# A minibinder for a Shewanella GCN5-related N-acetyltransferase

The target is a GCN5-related N-acetyltransferase from Shewanella.

Target sequence: MDINLYSDRLKLRNLLSRDWDFFLRLHLDKDVNQYIRSIEPESDIVAKFEQRKAVWLFESGDWLTLVIERIDNSQAVGLIGFRCDDAQLRRAEVGYLIAPEQQGLGFASESLLAVTDWGALQFSMHKYIGICAHENTASRKVLEKVGFVLEGTLKQNNCVDGKWSDDCYMGLLTAQRT

Starting binder sequence: MSEDEDLSPETREKLRRRVRRILRELRGGMASEEILIELKSLYQSGVAKYLDDDDARELARLVRRYWIRLERLEEEEQ

Structure prediction before any mutation:
């Protein structure tokens, strides 16, 4: 599927081979990944990159991965997308990574709004979920700004570099976004 | 495969004119159900690929403005 989404400042497009250096940089950045996962071996990142470039079907459960670009200069901002959590219930989990130099400018929330709007019309999405570390206040605020609401706390749900942490389970119902 | 399926320059220009007409009508306020059906269909087709950035941004803005009515069109299909 050839995807081209727009917001005021951003264009969201499919992951391409030319994005390898940017994709690798984000996956090796300790600050970007500090609440998500331990830094992966490059071989695992290569395999992820090839899988995320492949033809995407919503019901596969694979991540849709879009590159966020600035419209004004085509500079890459980050990666964003979702994966099917339950196809019959039309529920998907969202996720994003923003490059460190592009953080604090509202790009995560702007792009998340664009991709969730698109998914709701394209796939009749019923619900989005977002999962972020309890300590990751910035990510929680991004989700809340788009309209996600805290639904639960999952105790010791993730472990990064030997440190267990709780996750916030956040939900967004598309029918109630008025 | 996808390169062979790209639209001709003439077809792209016709599509851009169709989009601009719809954007102009929607700027005027109350939108007819027929225009909203067309807006939804164009948005779902991925037409933004063929638009300049300003038209693509406005298309996205109008989809957001008419969100509730577009969502209700899906319910009325069944």
């Amino acid at each position: 599927m050839d995807i081209n989404l727009y917001s005021d400042r951003l264009k969201l497009r499919n992951l391409l081979s030319r994005d390898w250096d940017f994709f690798l940089r984000l996956h090796l950045d300790k600050d970007v990944n500090q609440y998500i996962r331990s830094i992966e071996p490059e071989s695992d990142i290569v395999a992820k990159f090839e899988q995320r470039k492949a033809v995407w079907l919503f019901e596969s459960g694979d991540w849709l991965t879009l590159v966020i670009e600035r419209i004004d200069n085509s500079q890459a901002v980050g990666l964003i997308g979702f994966r099917c959590d339950d196809a019959q219930l039309r529920r998907a989990e969202v996720g994003y990574l923003i490059a460190p130099e592009q953080q604090g400018l509202g790009f995560a929330s702007e792009s998340l709004l664009a991709v969730t709007d698109w998914g709701a019309l394209q796939f009749s999405m019923h619900k989005y979920i977002g999962i972020c570390a309890h300590e990751n206040t910035a990510s929680r605020k991004v989700l809340e700004k788009v309209g996600f609401v805290l639904e639960g706390t999952l105790k010791q749900n993730n472990c990064v570099d030997g440190k267990w942490s709780d996750d916030c389970y956040m939900g967004l119902l598309t029918a109630q976004r008025t | 495969m996808s390169e062979d399926e790209d639209l001709s320059p003439e077809t792209r220009e016709k599509l851009r004119r169709r989009v601009r007409r719809i954007l102009r009508e929607l700027r005027g306020g109350m939108a007819s159900e027929e225009i909203l059906i067309e807006l939804k269909s164009l948005y779902q087709s991925g037409v933004a690929k063929y638009l300049d950035d300003d038209d693509a941004r406005e298309l996205a803005r109008l989809v957001r403005r008419y969100w509730i009515r577009l969502e209700r069109l899906e319910e009325e299909e069944q």

All structures here are computer models, and the effects on binding are estimates that no experiment has tested.

## The second and third helices

The first trial, Y43L/Q44M/E71A, ranks far worse than the parent sequence, meaning the best design so far, which at this point is the starting binder. In the parent, Tyr43 on the binder's second helix rests against the target's Trp118 and Leu121, while Gln44 hydrogen-bonds to the Leu121 backbone. Glu71, on the third helix, only grazes target Thr174 and Ala175. The variant has no reliable binding pose. Losing an aromatic ring and a hydrogen-bonding amide could each matter, but their effects cannot be separated here.

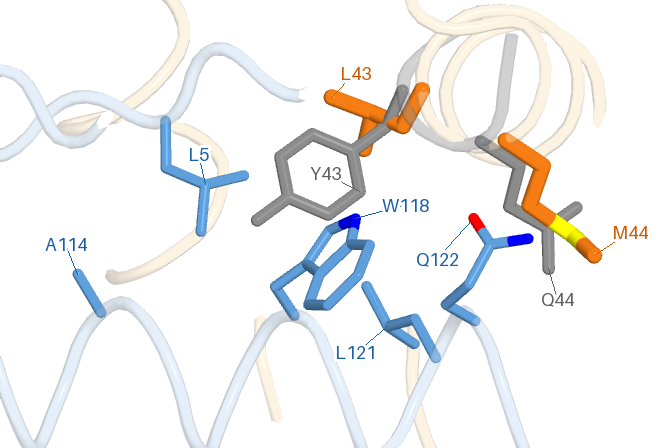
Y43L/Q44M beside target Trp118, Leu121 and Gln122, with old side chains in gray, new ones in orange and target residues in blue. Only one of the repeated predictions is pictured each time, with dashes for its possible hydrogen bonds; the description keeps to bonds found in a majority of the models.

R61K leaves the ranking about level, and the parent is kept. Arg61, on the third helix, forms a salt bridge with the target's Asp8, whereas lysine keeps the positive charge but hardly reaches the aspartate. This particular bridge therefore appears dispensable.

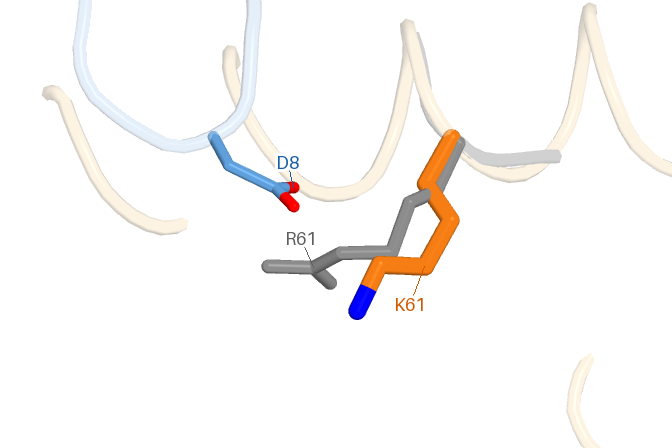
R61K next to target Asp8.

With Y43H/A56M/R61Y, the modelled interface deteriorates severely, and the binder can no longer be placed with confidence. Histidine offers target Trp118 and Leu121 a smaller, more polar ring than tyrosine. Methionine adds bulk where Ala56, on the third helix, lies against target Tyr6, and Tyr61 removes the charge facing Asp8. Since the Asp8 bridge seemed dispensable, the other two changes are likelier causes, though neither is isolated.

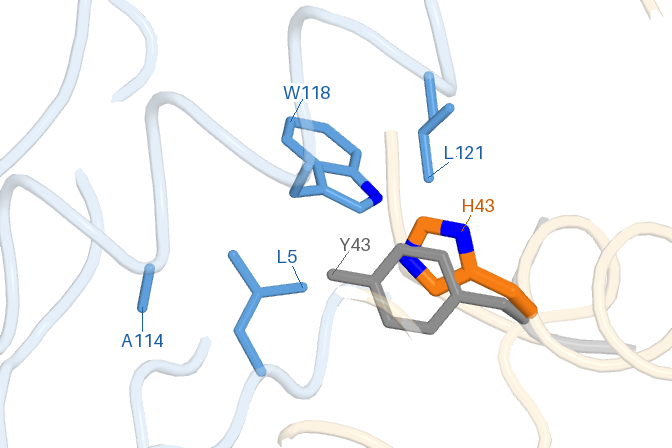
Y43H, laid onto the parent's pose, near target Trp118 and Leu121.

The next trial, R57Q/A60Y/R64Q, is predicted to destabilize the complex greatly. All three positions lie along the third helix. In the parent, Arg57 leans on target Tyr6 and Ile71 and hydrogen-bonds to the Asp8 backbone, Ala60 touches Tyr6, and Arg64 lies against Leu113 while forming a salt bridge with Asp117. No dependable pose emerges for the variant, perhaps because it loses that bridge while forcing a large ring into an alanine's space.

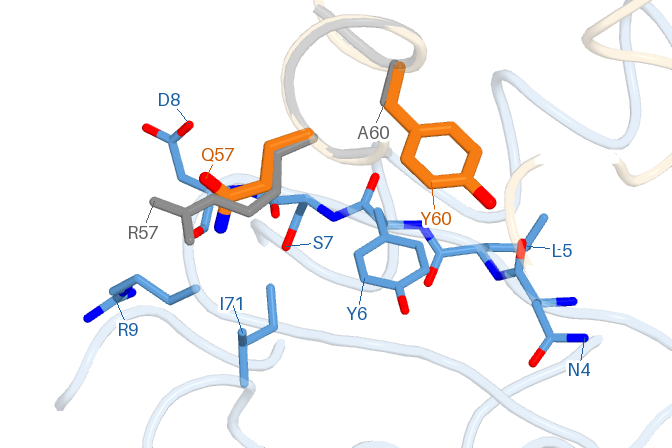
R57Q/A60Y, superimposed on the parent's pose, around target Tyr6, Asp8 and Ile71.

A56K/R57S/L70I ranks much worse than the parent, and its position on the target is uncertain. Lysine puts a long, charged chain where Ala56 meets target Tyr6, and serine is probably too short to reproduce the contacts of Arg57. Leu70, farther along the same helix, only brushes target Leu121. Crowding at Tyr6 is a plausible cause, but the three changes share the result.

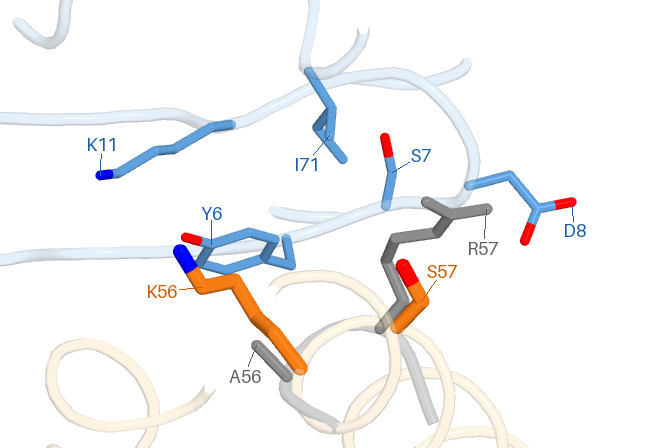
A56K/R57S, placed on the parent's pose, near target Tyr6, Asp8 and Ile71.

## The connecting loop and its flanking helices

A48R is predicted to destabilize the complex strongly. Ala48 sits in the loop between the binder's second and third helices, with its methyl group against target Tyr6. Arginine alone is enough to leave the model without a trustworthy pose, suggesting that this spot cannot accommodate its length, its charge or both.

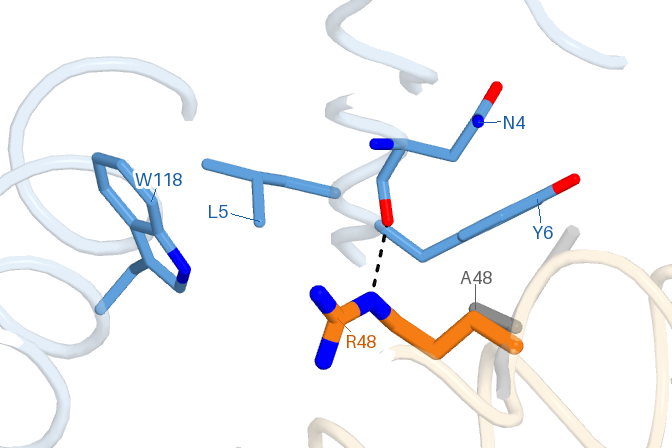
A48R beside target Asn4, Leu5 and Tyr6.

The modelled interface deteriorates sharply with K49S/A60Q/R64H, although this variant still has a defined pose. In the loop, Lys49 lies against target Asp2 and Asn4 and pairs with the charge of Asp2, whereas serine makes only a hydrogen bond to Asn4. Gln60 touches Tyr6, as alanine does. His64 stays against Leu113 but replaces the Asp117 salt bridge with a hydrogen bond. The lost charge pairs may explain the decline, as may a poorer fit of the larger residue at 60.

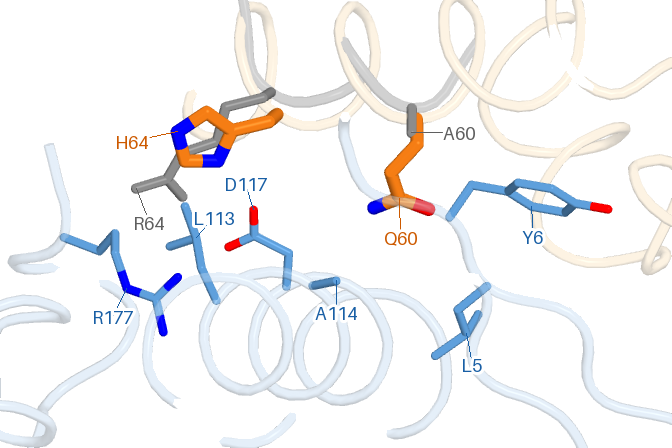
A60Q/R64H with target Tyr6, Leu113, Asp117 and Arg177.

W67G ranks about the same as the parent and is not carried forward. Trp67, on the third helix, covers target Asp117, Ala120 and Leu121, and glycine makes no lasting contact in its place. Meanwhile, the binder's Glu71 gains a salt bridge with target Arg177. That bridge may offset the loss, or the tryptophan may contribute less than its size suggests.

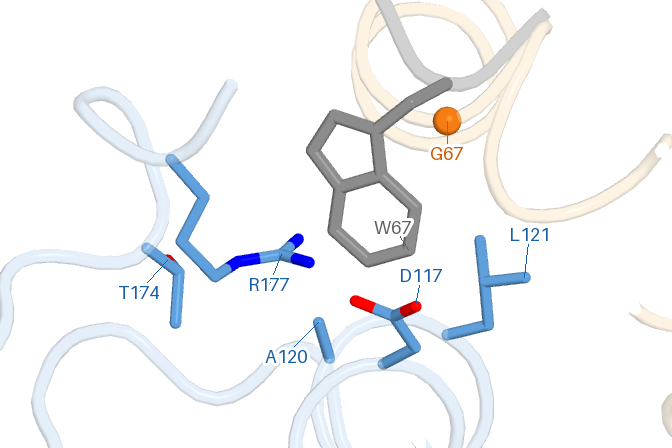
W67G opposite target Asp117, Ala120 and Leu121.

Shortening a side chain on the second helix, Q44N, is predicted to destabilize the complex severely. Gln44 hydrogen-bonds to the backbone of target Leu121, and with asparagine no reliable pose is found. The two residues carry the same amide and differ by one methylene group, so the likely issue is reach: a backbone partner has little freedom to move toward a shorter side chain.

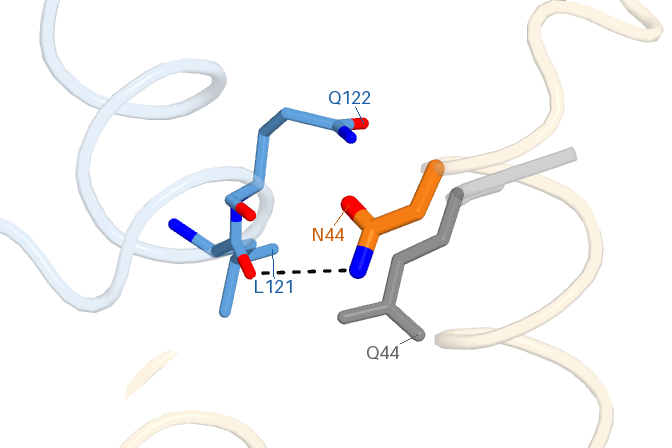
Q44N near target Leu121 and Gln122.

## The face of the third helix

W67Y ranks far better and becomes the parent sequence. Like tryptophan, tyrosine lies against target Asp117 and Ala120. It gives up the contact with Leu121, but meets Arg177 and hydrogen-bonds to the backbone of Thr174. The binder's Arg64 also comes to rest against Arg177. A ring tipped with a hydroxyl seems well suited to this partly polar site, since it can cover the surface and reach a backbone group that tryptophan does not engage.

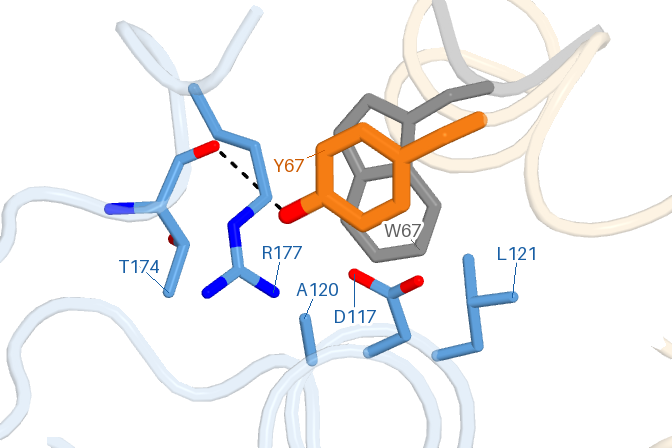
W67Y among target Asp117, Ala120, Leu121, Thr174 and Arg177.

A56L, made on this new parent, causes the modelled interface to deteriorate drastically. Ala56 fits against target Tyr6, but the leucine variant cannot be positioned with any certainty. Leucine is hydrophobic and favors helices, so size is the likeliest problem. The same explanation would fit the earlier variants carrying methionine or lysine here.

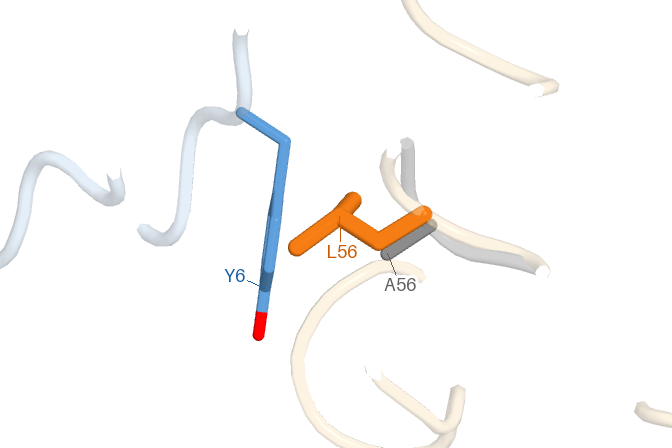
A56L, overlaid on the parent's pose, beside target Tyr6.

K49Q/L62F/E71L is predicted to stabilize the complex, and all three changes pass into the parent sequence. Where Glu71 only skims target Leu121, Thr174 and Ala175, leucine settles against Ala120 and Leu121, a nonpolar patch that should suit it better than a carboxylate. Gln49 keeps the contact with Asn4 but loses the Asp2 salt bridge, and Arg64 no longer rests on Arg177. Position 62, on the third helix, has no persistent target contact as either leucine or phenylalanine. The new hydrophobic packing is an appealing explanation, although no trial isolates it.

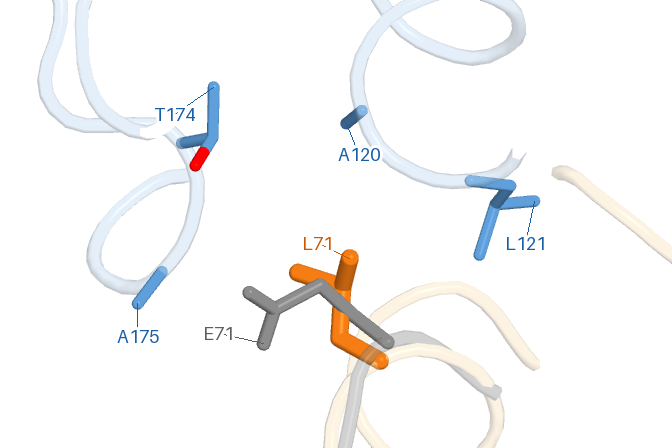
E71L facing target Ala120, Leu121, Thr174 and Ala175.

The combination A56G/R64K/L70F ranks worse and is set aside. Without the alanine methyl group, Gly56 scarcely touches target Tyr6. Lys64 keeps the contact with Leu113 but loses arginine's packing and salt bridge with Asp117, along with its hydrogen bond to the Thr178 backbone. Phe70 meets Leu121, as Leu70 does in this parent, while the binder's Leu71 loses contact with Ala120. Any of these losses could contribute, and glycine may also loosen the helix.

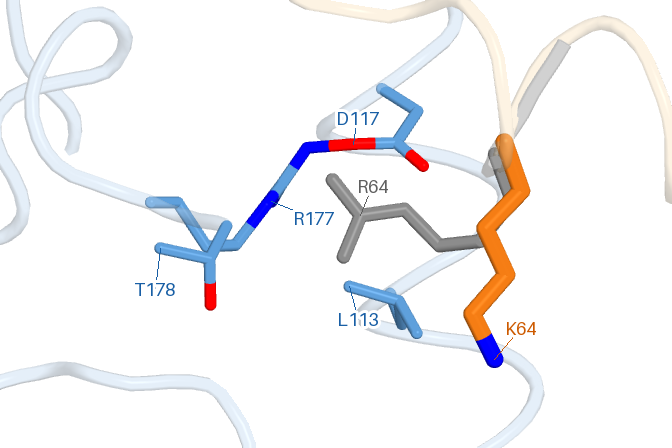
R64K with target Leu113, Asp117, Arg177 and Thr178.

## The third helix and the adjoining loop

A60I/Y67E/L71E is predicted to destabilize the complex greatly, leaving no credible pose. Isoleucine adds a branched side chain where Ala60 meets target Tyr6. Glu67 removes the ring that covers Asp117 and Ala120 and hydrogen-bonds to Thr174, while Glu71 returns a charge to the patch at Ala120 and Leu121. Repulsion between Glu67 and target Asp117 may add to the lost packing, but the individual costs are unknown.

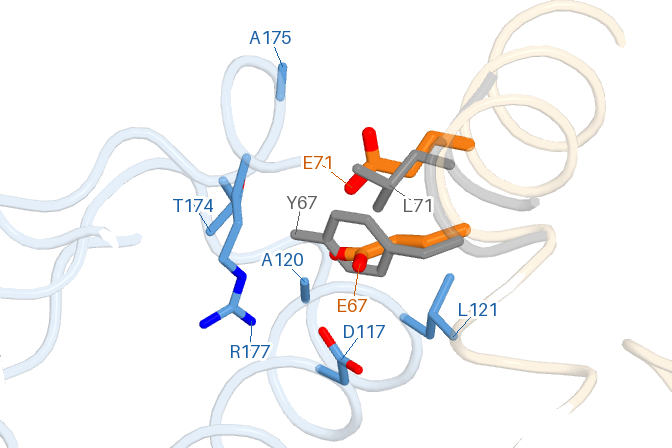
Y67E/L71E, mapped onto the parent's pose, near target Asp117, Ala120, Leu121 and Thr174.

With L71I, the modelled interface is essentially as good as before, and leucine is retained. Isoleucine preserves the contacts with target Ala120 and Leu121 and adds one with Ala175. The patch appears to accept either aliphatic shape, with no evident benefit from the extra contact.

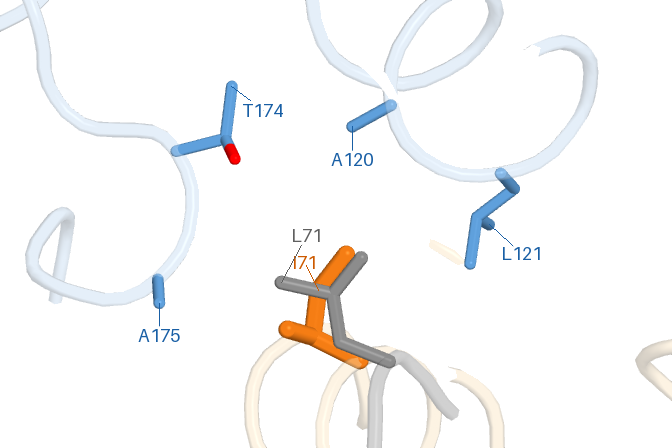
L71I against target Ala120, Leu121 and Ala175.

R57V ranks roughly level with the parent, which stays in place. Valine gives up arginine's packing on target Tyr6 and Ile71 and its hydrogen bond to the Asp8 backbone, making only glancing contact with these residues and Ser7. The contacts do not explain why this costs so little. The result does suggest that losing Arg57 was not the main problem in the earlier combinations that replaced it.

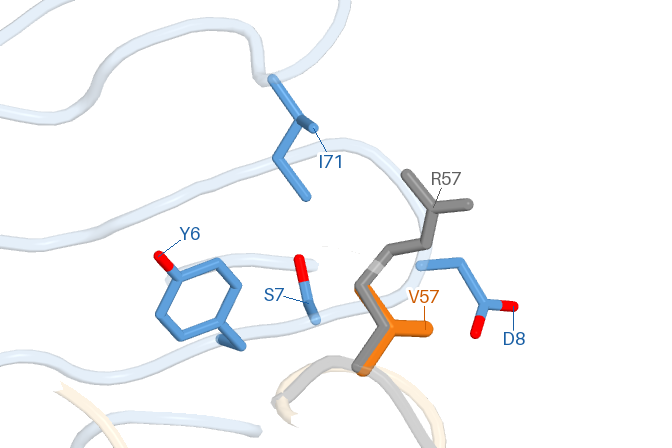
R57V near target Tyr6, Ser7, Asp8 and Ile71.

E74A is predicted to have little effect on the stability of the complex and is not adopted. Position 74 lies in the loop after the third helix, where neither glutamate nor alanine keeps in touch with the target, so removing the charge leaves no direct interaction to lose.

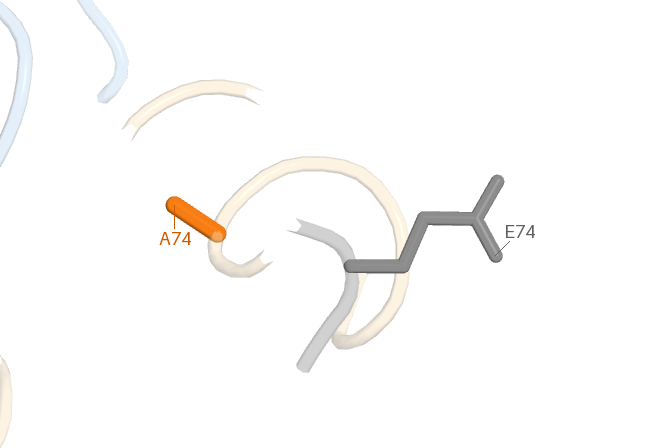
E74A, with the parent binder laid onto the variant's pose and no target residue close enough to draw.

## The interface as a whole

The best design carries K49Q/L62F/W67Y/E71L. It ranks far better than the starting binder, and its interface is modelled with confidence.

Final binder sequence: MSEDEDLSPETREKLRRRVRRILRELRGGMASEEILIELKSLYQSGVAQYLDDDDARELARFVRRYYIRLLRLEEEEQ

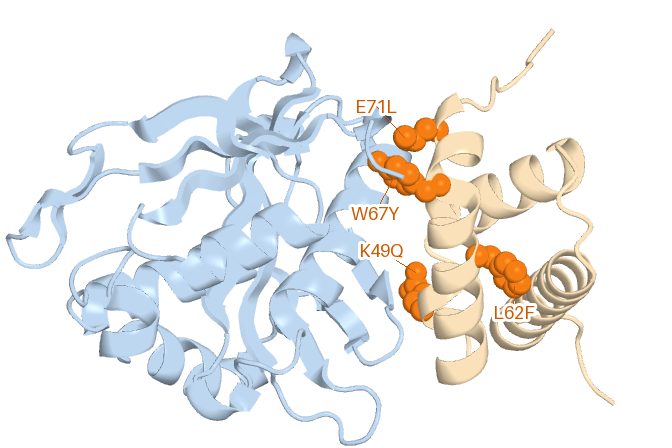
The final complex, with the target in pale blue, the binder in pale orange and the side chains that differ from the start as orange spheres.

Around target Tyr6, the predictions favor alanine at binder positions 48, 56 and 60. Arginine at 48 and leucine at 56 are each enough to disrupt the modelled complex, whereas the evidence against larger residues at 60 comes only from combined changes. The binder's Asp53 hydrogen-bonds to the same tyrosine but was never varied.

Around target Leu121, the predictions favor the full reach of glutamine at 44 and leucine or isoleucine at 71. Tyr43, against Trp118 and Leu121, is worth preserving, although it was replaced only alongside other changes. The clearest gain comes from tyrosine at 67, which combines packing on Asp117 and Ala120 with a hydrogen bond to the Thr174 backbone. Arginine at 64, paired with Asp117, also appears preferred, with the caveat that it was never changed alone.

Binder positions 57, 61 and 74 tolerate the single changes tried, and the charge at 49 appears unnecessary. The predictions argue chiefly against adding bulk around Tyr6, shortening Gln44 and, less certainly, placing acidic side chains opposite Asp117, Ala120 and Leu121.